The target is the dynein regulation protein LC7 from Nitrososphaerota: MSEARNYQSICDQIHKLDPKIRFAGIINERGRLIEGGMKSGLTTFSSAKDDEMLFMELVLRVKMRQDFDTQLGKVKFAMALRDKVLEMSFPIDKHVLFVVSESDVDFGVIPKKIIQIIS

The starting design is a helical minibinder of 64 residues: MTEREKNIARKKQLARMIADRLEEYEEKGDKELYRRAARLFRFLMNYVRAMYGADAVKEVLDFL

Predicted structure:
């Protein structure tokens, strides 16, 4: 019997990893945020409409990468380093854990810590 | 299932996600989001055609 995941606890732990983490949330297969989100007291750089498209694009990219799982193995995470932010996405169950930080976090360390939390 | 079948099944799920959003945006009259989601849908269909052929596009559209 597998244990049910506590997505709220996962998002809370991720927010505590580093003060520069701005967002930690779970995006379902329909591209909807179902748990977590922005760090308390912060506003997003993007509009609500942009977020709707962003989350759909995240789901699309995860499922397109899975086309190569047989050849390359399963994806552990992906990231995009932007001028303002570091975006990170982690497959988790049938969902995507989406984490956004300021761009100057240690991108060699933070994703590995997140993988440990969701393992 | 074959790898091709698994890959196409994932594209059906993506197509359903976007199609449901297109219906929602049309109902709400949100022309901006409708146009952006429609572009994403076309991208997905172009990808399916390029990777799996026209028969796969028909299969995905028939699923919807």

The site is mostly a helical stretch of the target, from Lys49 to Thr70. Met53, Met56, Val59, Leu60 and Met64 form a hydrophobic strip along it. At one end lie the charged Lys49, Asp50 and Glu52, beside a loop carrying Arg30, Gly31 and Arg32. At the other lie Lys63, Gln66 and Asp67. The binder lays its first two helices against this surface.

All structures and outcomes described here come from a model's predictions, and none from an experiment. Each design makes one or more swaps in the incumbent, the best binder so far, and is compared with it.

## Design 1: position 11

We begin with glutamine in place of Lys11, a residue of the binder's first helix that forms a salt bridge with target Asp67.

Predicted binding is essentially unchanged, and the starting design remains the incumbent. Gln11 hydrogen-bonds to the same aspartate, which suggests that a neutral donor can stand in for the charge in this setting.

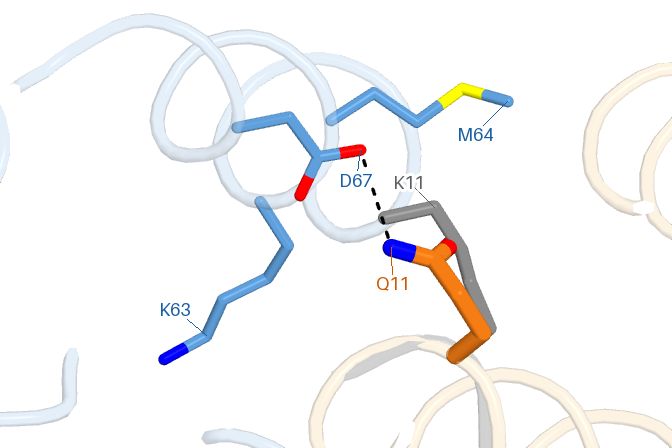
Glutamine in place of binder Lys11 near target Lys63, Met64 and Asp67, with the old side chain in gray, the new one in orange and target residues in blue. These views use one predicted model apiece and draw its polar contacts as dashes; the text goes by what most predictions agree on, which may be fewer bonds.

## Design 2: position 63

This design has leucine in place of Phe63, which sits in the binder's third helix and has no persistent contact with the target.

The calculation rates the two about equally, so the swap is not kept. Leucine also stays off the target, and exchanging one hydrophobic residue for another away from the interface probably matters little.

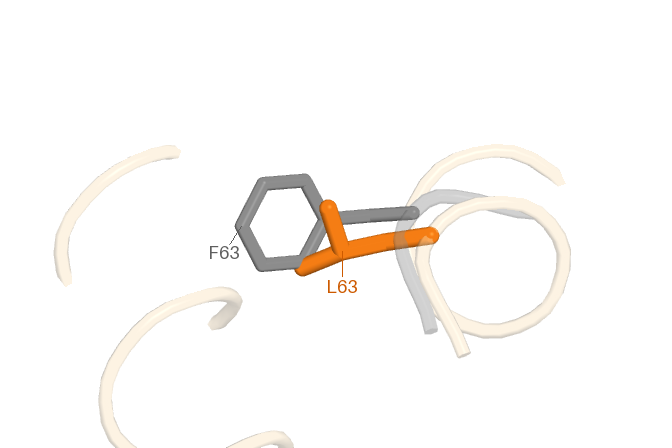
Leucine in place of binder Phe63, with no target residue near enough to be drawn.

## Design 3: positions 10, 11, 17 and 37

Four swaps come together: tyrosine in place of both Arg10 and Lys11, arginine in place of Met17, and glutamine in place of Ala37. In the incumbent, Arg10 and Lys11 form salt bridges with target Asp67. Met17 rests against target Arg30, Met56 and Val59, while Ala37, in the second helix, grazes target Met53 and Met56.

Predicted binding is greatly reduced, and the incumbent stands. The model cannot place this binder reliably, so there are no new contacts to read. Removing the positive charges beside Asp67 and bringing one close to target Arg30 are both plausible causes, but no single swap can be blamed.

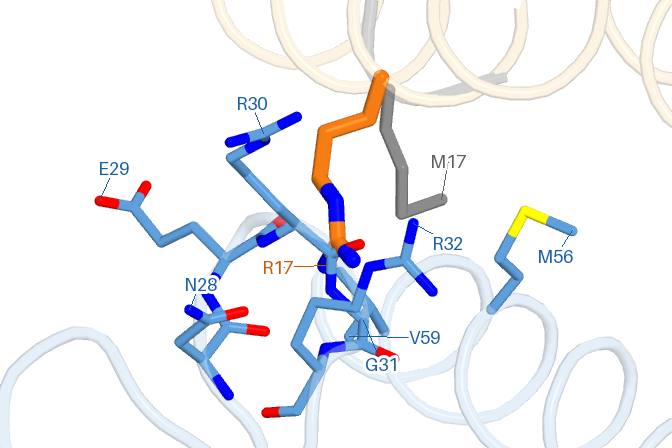
Arginine in place of binder Met17, laid onto the earlier design's pose, with target residues including Arg30, Arg32, Met56 and Val59.

## Design 4: positions 11, 21, 24 and 36

Here the binder has asparagine in place of Lys11, glutamate in place of Arg21, arginine in place of Glu24 and serine in place of Arg36. Lys11, Glu24 and Arg36 pair with target Asp67, Arg32 and Asp50, respectively. Arg21 hydrogen-bonds to the backbone of target Arg30 and Gly31.

This is a far poorer predicted binder and is set aside. Again no dependable arrangement of the complex emerges. Exchanging the charges at positions 21 and 24 preserves their sum, but glutamate cannot donate arginine's hydrogen bonds, and the design also removes the binder's half of several salt bridges. The combined loss is the likely cause.

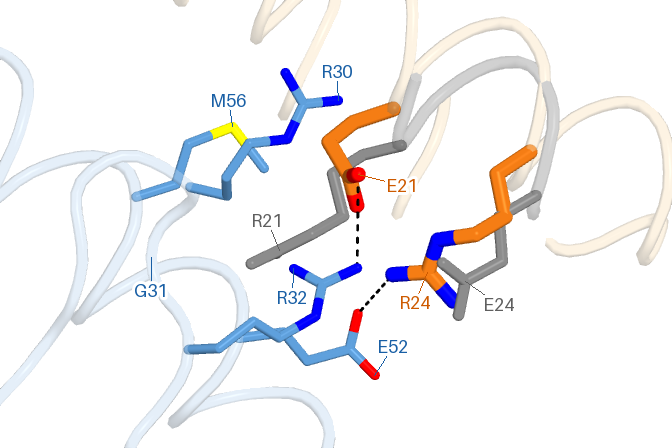
Glutamate in place of binder Arg21 and arginine in place of Glu24, with target Arg30, Gly31, Arg32, Glu52 and Met56.

## Design 5: positions 3 and 44

The swaps are valine in place of Glu3 and alanine in place of Leu44. Glu3, near the binder's amino terminus, hydrogen-bonds to target Thr70. Leu44, in the second helix, has no regular target partner.

The modelled interface improves, and this design becomes the incumbent. Val3 packs against Thr70, and Ala44 lightly brushes target Leu60. Elsewhere, binder Asn7 and Lys11 gain hydrogen bonds to the target backbone at Asp67 and Lys63, respectively, and Arg21 gains a salt bridge with target Glu52. Less bulk at position 44 may let the helices settle more snugly, although the effects of the two swaps cannot be separated.

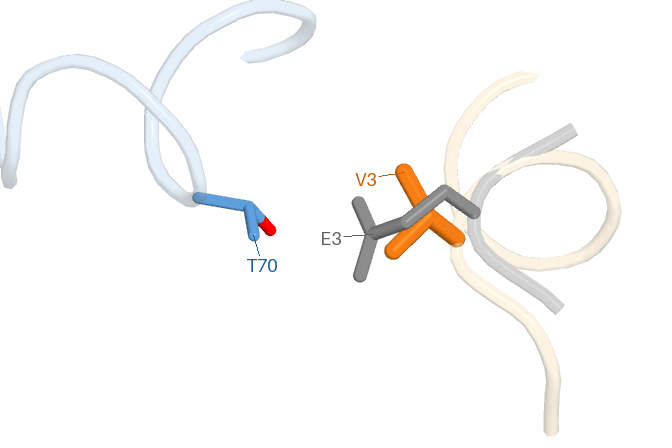
Valine in place of binder Glu3, beside target Thr70.

## Design 6: positions 9, 27, 38 and 43

This design carries glutamate in place of Ala9, arginine in place of Glu27, serine in place of Ala38 and tyrosine in place of Phe43. Of these binder residues, only Phe43 consistently touches the target, at Leu60 and Met64.

It is predicted to bind better, and all four swaps are carried forward. Tyr43 lies against Leu60, while the other three still make no lasting contact. The contacts do not explain the gain.

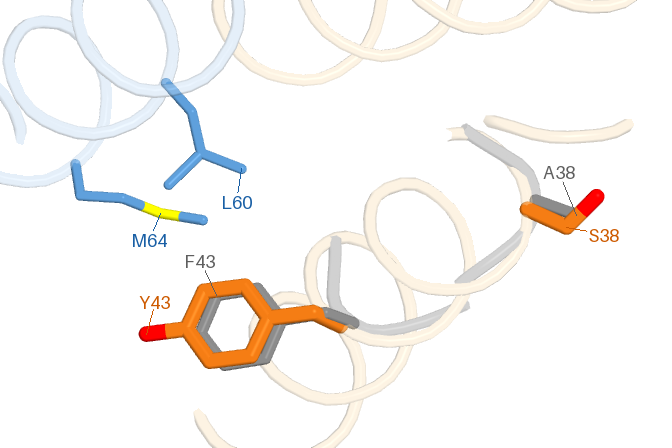
Tyrosine in place of binder Phe43 and serine in place of Ala38, with target Leu60 and Met64.

## Design 7: position 11

Glutamine in place of Lys11 returns in the new background. Besides its salt bridge with target Asp67, the lysine now hydrogen-bonds to the backbone of target Lys63 and packs against Met64.

This time predicted binding is reduced, and lysine stays. Gln11 makes only a hydrogen bond to Asp67. The lysine has more to do here than in the starting design, which probably explains why the same swap now has a cost. Tolerance at a position can depend on the rest of the sequence.

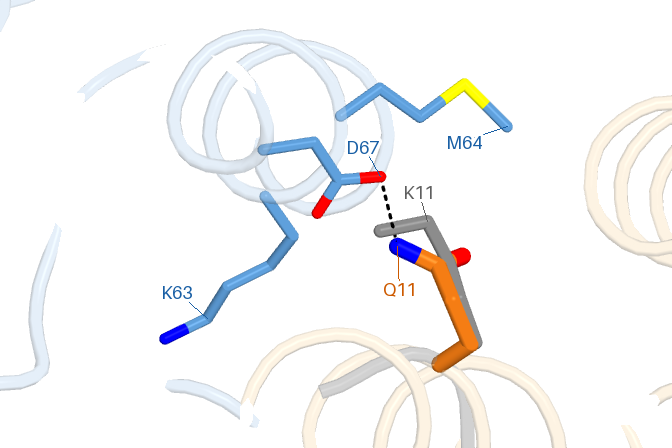
Glutamine in place of binder Lys11, with target Lys63, Met64 and Asp67.

## Design 8: position 21

The single swap is tryptophan in place of Arg21, in the binder's first helix. On the target, this arginine hydrogen-bonds to the backbone of Arg30 and Gly31, lies against Arg32 and Met56, and pairs with Glu52. It also sits close to the like charge of Arg32.

The swap is strongly disfavored by the calculation and is dropped. Trp21 keeps the packing and the bond to Arg30, but loses the Gly31 bond and the salt bridge. Binder Glu32 also loses its pairing with target Lys49. A large ring apparently cannot replace a guanidinium group, which offers several hydrogen-bond donors along with its charge.

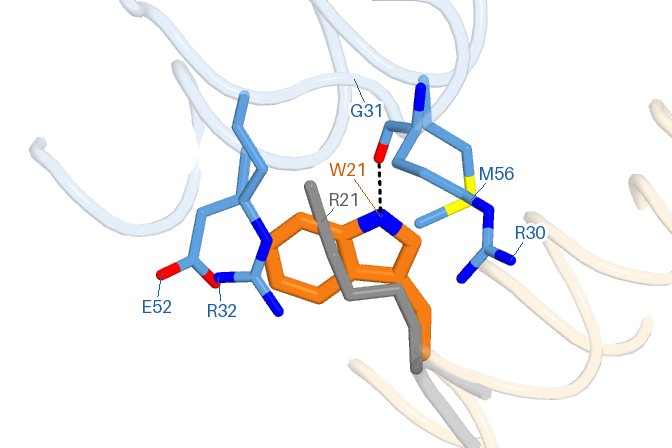
Tryptophan in place of binder Arg21, among target Arg30, Gly31, Arg32, Glu52 and Met56.

## Design 9: positions 10 and 21

Next come glutamate in place of Arg10 and tyrosine in place of Arg21. Binder Arg10 lies along target Lys63 and Gln66, hydrogen-bonds to Gln66 and pairs with Asp67. Arg21 links the target's loop to its Glu52.

The modelled interface deteriorates sharply, leaving the incumbent in place. Glu10 puts a negative charge near Asp67. Tyr21 hydrogen-bonds to target Arg32 and the Arg30 backbone, but lacks the links to Gly31 and Glu52. Repulsion at one end of the site and lost polar contacts at the other may both contribute.

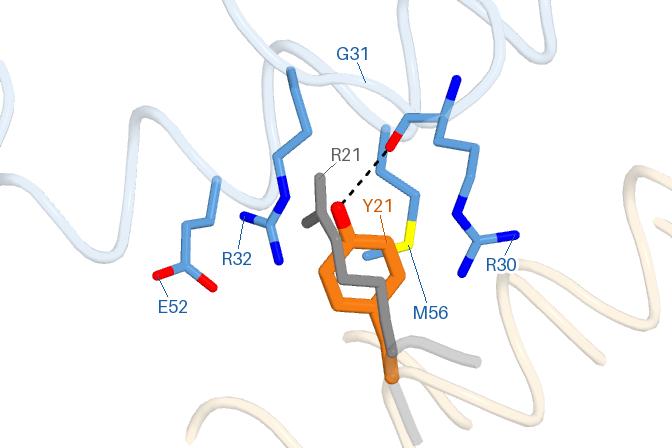
Tyrosine in place of binder Arg21, with target Arg30, Gly31, Arg32, Glu52 and Met56.

## Design 10: positions 32 and 47

The binder's second helix receives proline in place of Glu32 and histidine in place of Tyr47. Glu32 pairs with target Lys49, while Tyr47 packs against target Met64 and hydrogen-bonds to Asp67.

The design is predicted to bind much worse and is not kept. His47 retains both of tyrosine's contacts, but Pro32 has no stable partner, and binder Arg21 loses its salt bridge with target Glu52. The missing charge pairs may be responsible, as may proline's constraint on the backbone, though a cost from histidine cannot be excluded.

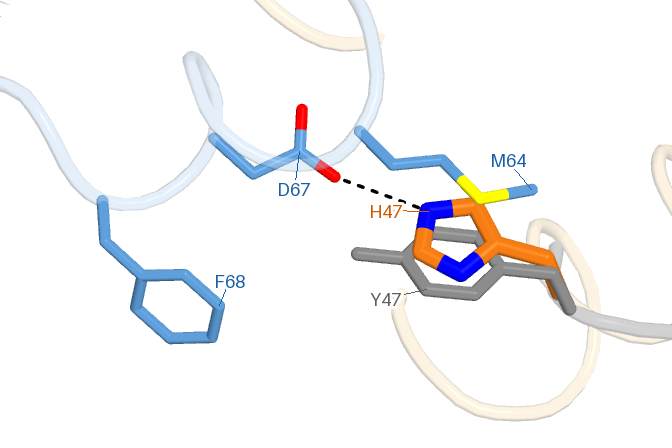
Histidine in place of binder Tyr47, near target Met64, Asp67 and Phe68.

## Design 11: positions 30 and 47

This design has alanine in place of Asp30 and leucine in place of Tyr47. Asp30, in the loop between the binder's first two helices, is another salt-bridge partner of target Lys49. Tyr47 touches target Met64 and Asp67.

Predicted binding is much reduced, so neither swap is retained. Ala30 loses the salt bridge. Leu47 still packs against Met64, but its side chain cannot hydrogen-bond to Asp67. A polar contact thus disappears at each end of the site, and new packing of binder Met51 against Asp67 seems not to compensate.

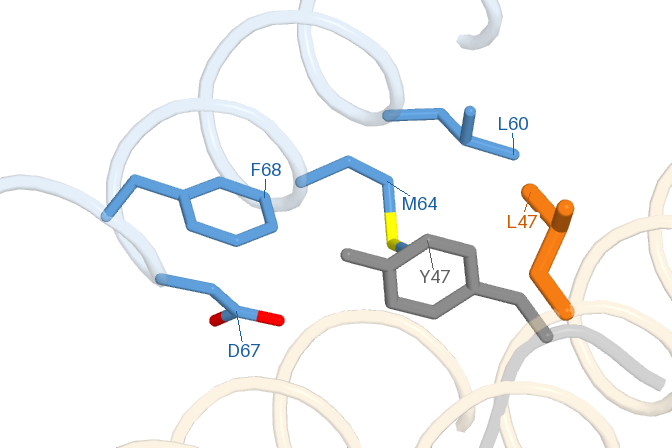
Leucine in place of binder Tyr47, with target Leu60, Met64, Asp67 and Phe68.

## Design 12: positions 7, 14, 47 and 51

The binder now has tyrosine in place of Asn7, isoleucine in place of Leu14, phenylalanine in place of Tyr47 and isoleucine in place of Met51. Asn7 and Tyr47 hydrogen-bond to target Asp67, the former to its backbone. Leu14 rests on target Leu60 and Lys63, and Met51 on target Phe68.

The calculation heavily disfavors the combination, and the incumbent holds. Tyr7, Ile14 and Phe47 preserve the packing at their positions, but the hydrogen bonds from 7 and 47 vanish, and Ile51 loses touch with Phe68. The result suggests that packing alone serves Asp67 poorly, although four swaps share the outcome.

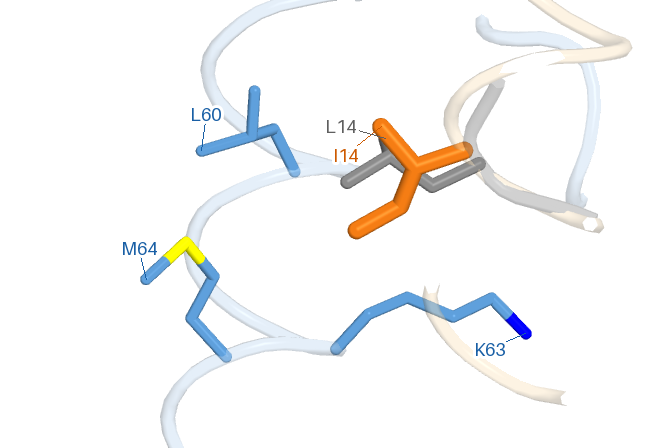
Isoleucine in place of binder Leu14, beside target Leu60, Lys63 and Met64.

## Design 13: positions 14 and 40

The swaps are valine in place of Leu14 and glutamine in place of Leu40. Leu14 touches target Leu60 and Lys63. Leu40, in the binder's second helix, covers target Met53, Met56 and Leu60.

The result is a poorer predicted binder, which is set aside. Val14 keeps leucine's partners, whereas Gln40 touches only Met56, and binder Arg21 again loses its salt bridge with target Glu52. A polar amide on the hydrophobic strip is the likelier problem, though valine's low helix propensity could add to it.

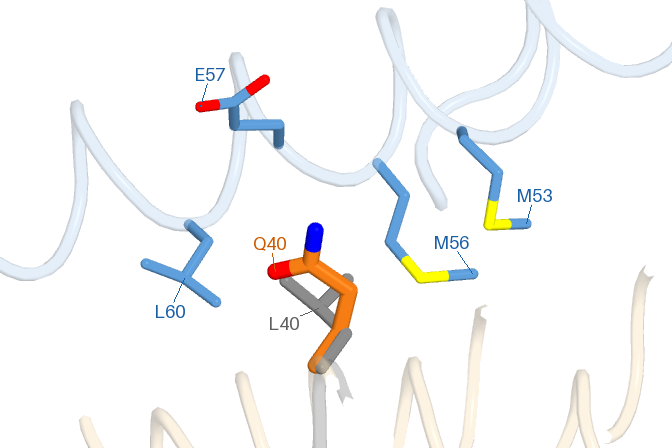
Glutamine in place of binder Leu40, facing target Met53, Met56, Glu57 and Leu60.

## Design 14: position 33

Here we have phenylalanine in place of Leu33, which lies early in the binder's second helix against target Lys49 and Met53.

The modelled interface deteriorates greatly, and leucine stays. Phe33 touches the same residues, but the salt bridges from binder Arg21 to target Glu52 and from binder Glu32 to target Lys49 are lost. So is the distant contact of Val3 with target Thr70. The larger ring may act as a wedge that shifts the whole binder.

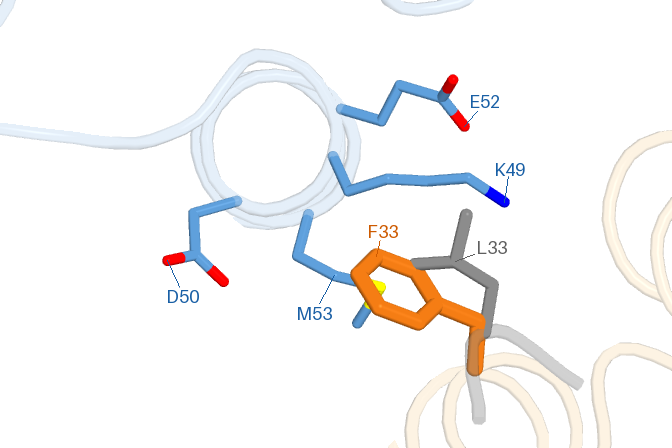
Phenylalanine in place of binder Leu33, with target Lys49, Asp50, Glu52 and Met53.

## Design 15: position 21

Tyrosine in place of Arg21 now appears alone. As before, the arginine bonds to the backbone of target Arg30 and Gly31 and pairs with Glu52.

This design is predicted to bind far worse and is dropped. Tyr21 makes the same contacts as in design 9, again without the Gly31 bond or the salt bridge. This swap is therefore enough for a large loss by itself. Both aromatic replacements point to arginine's charge and hydrogen bonding as what the position needs.

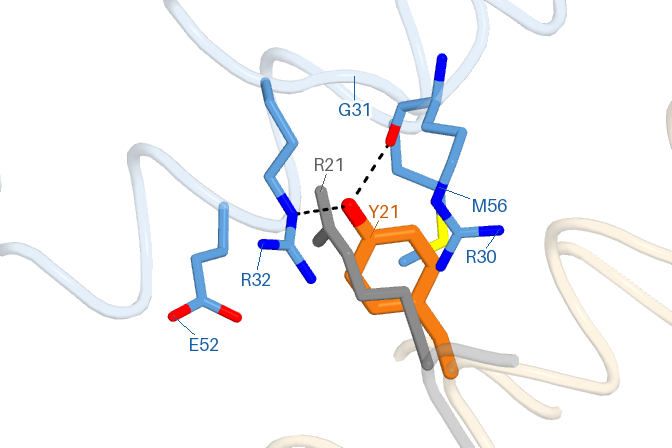
Tyrosine in place of binder Arg21, beside the target's Arg30, Gly31, Arg32, Glu52 and Met56.

## Design 16: position 14

The swap is alanine in place of Leu14, which lies midway along the binder's first helix against target Leu60 and Lys63.

Predicted binding is improved, and the design becomes the incumbent. Ala14 only skims those residues, but binder Ala44 now packs against target Leu60, and binder Tyr52 against target Asp67. The salt bridge from Arg10 to Asp67 is lost. Alanine is small and favors helices, so it may let the second helix sit closer. The isoleucine and valine tried here are bulkier and branched near the backbone, but they come with other swaps, so their own effects are unknown.

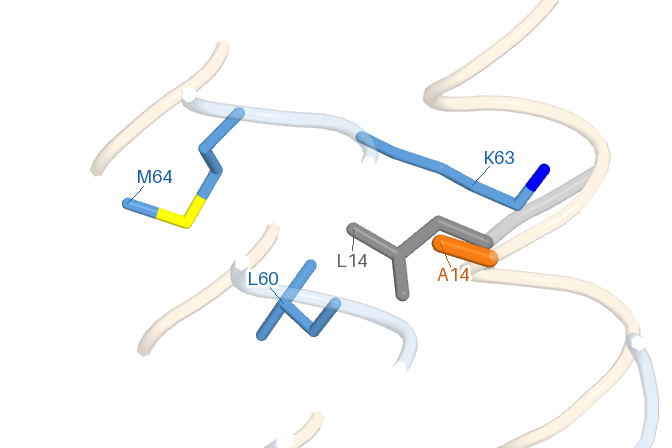
Alanine in place of binder Leu14, with target Leu60, Lys63 and Met64.

## What the target wants

Design 16 is the best overall and is predicted to bind far better than the start. It carries Val3, Glu9, Ala14, Arg27, Ser38, Tyr43 and Ala44, and its sequence is: MTVREKNIERKKQAARMIADRLEEYERKGDKELYRRASRLFRYAMNYVRAMYGADAVKEVLDFL

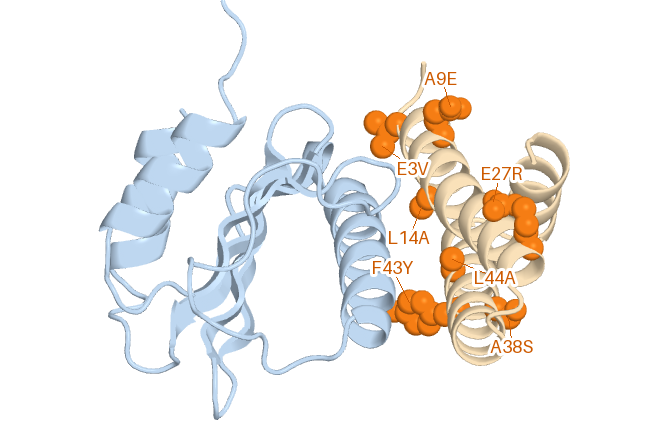
The whole final complex, with the target in pale blue, the binder in pale orange and the side chains that differ from the start as orange spheres.

The predictions favor a hydrophobic center held between two polar ends. At the loop end, the clearest preference is for arginine at binder position 21, reaching the backbone of the target's loop and its Glu52. Around it, the favored design keeps acidic residues at 20 and 24 for target Arg30 and Arg32, acidic residues at 30 and 32 for target Lys49, and arginine at 36 for target Asp50. At the other end, it surrounds target Asp67 with hydrogen-bond donors and a positive charge, supplied by binder Asn7, Lys11, Tyr47 and Tyr52. Among these polar positions, only 11 and 21 are tested by single swaps.

Over the hydrophobic strip, the calculation favors side chains of fitting size: leucine at binder positions 33 and 40, alongside Met17 and Tyr43, with small residues at 14 and probably 44. It disfavors aromatic rings at 21, phenylalanine at 33 and, once Lys11 is fully engaged, glutamine at 11. With less certainty, because the swaps come in groups, it also argues against a polar residue at 40, a negative charge beside target Asp67, and removing the polar partners of target Lys49 and Asp67.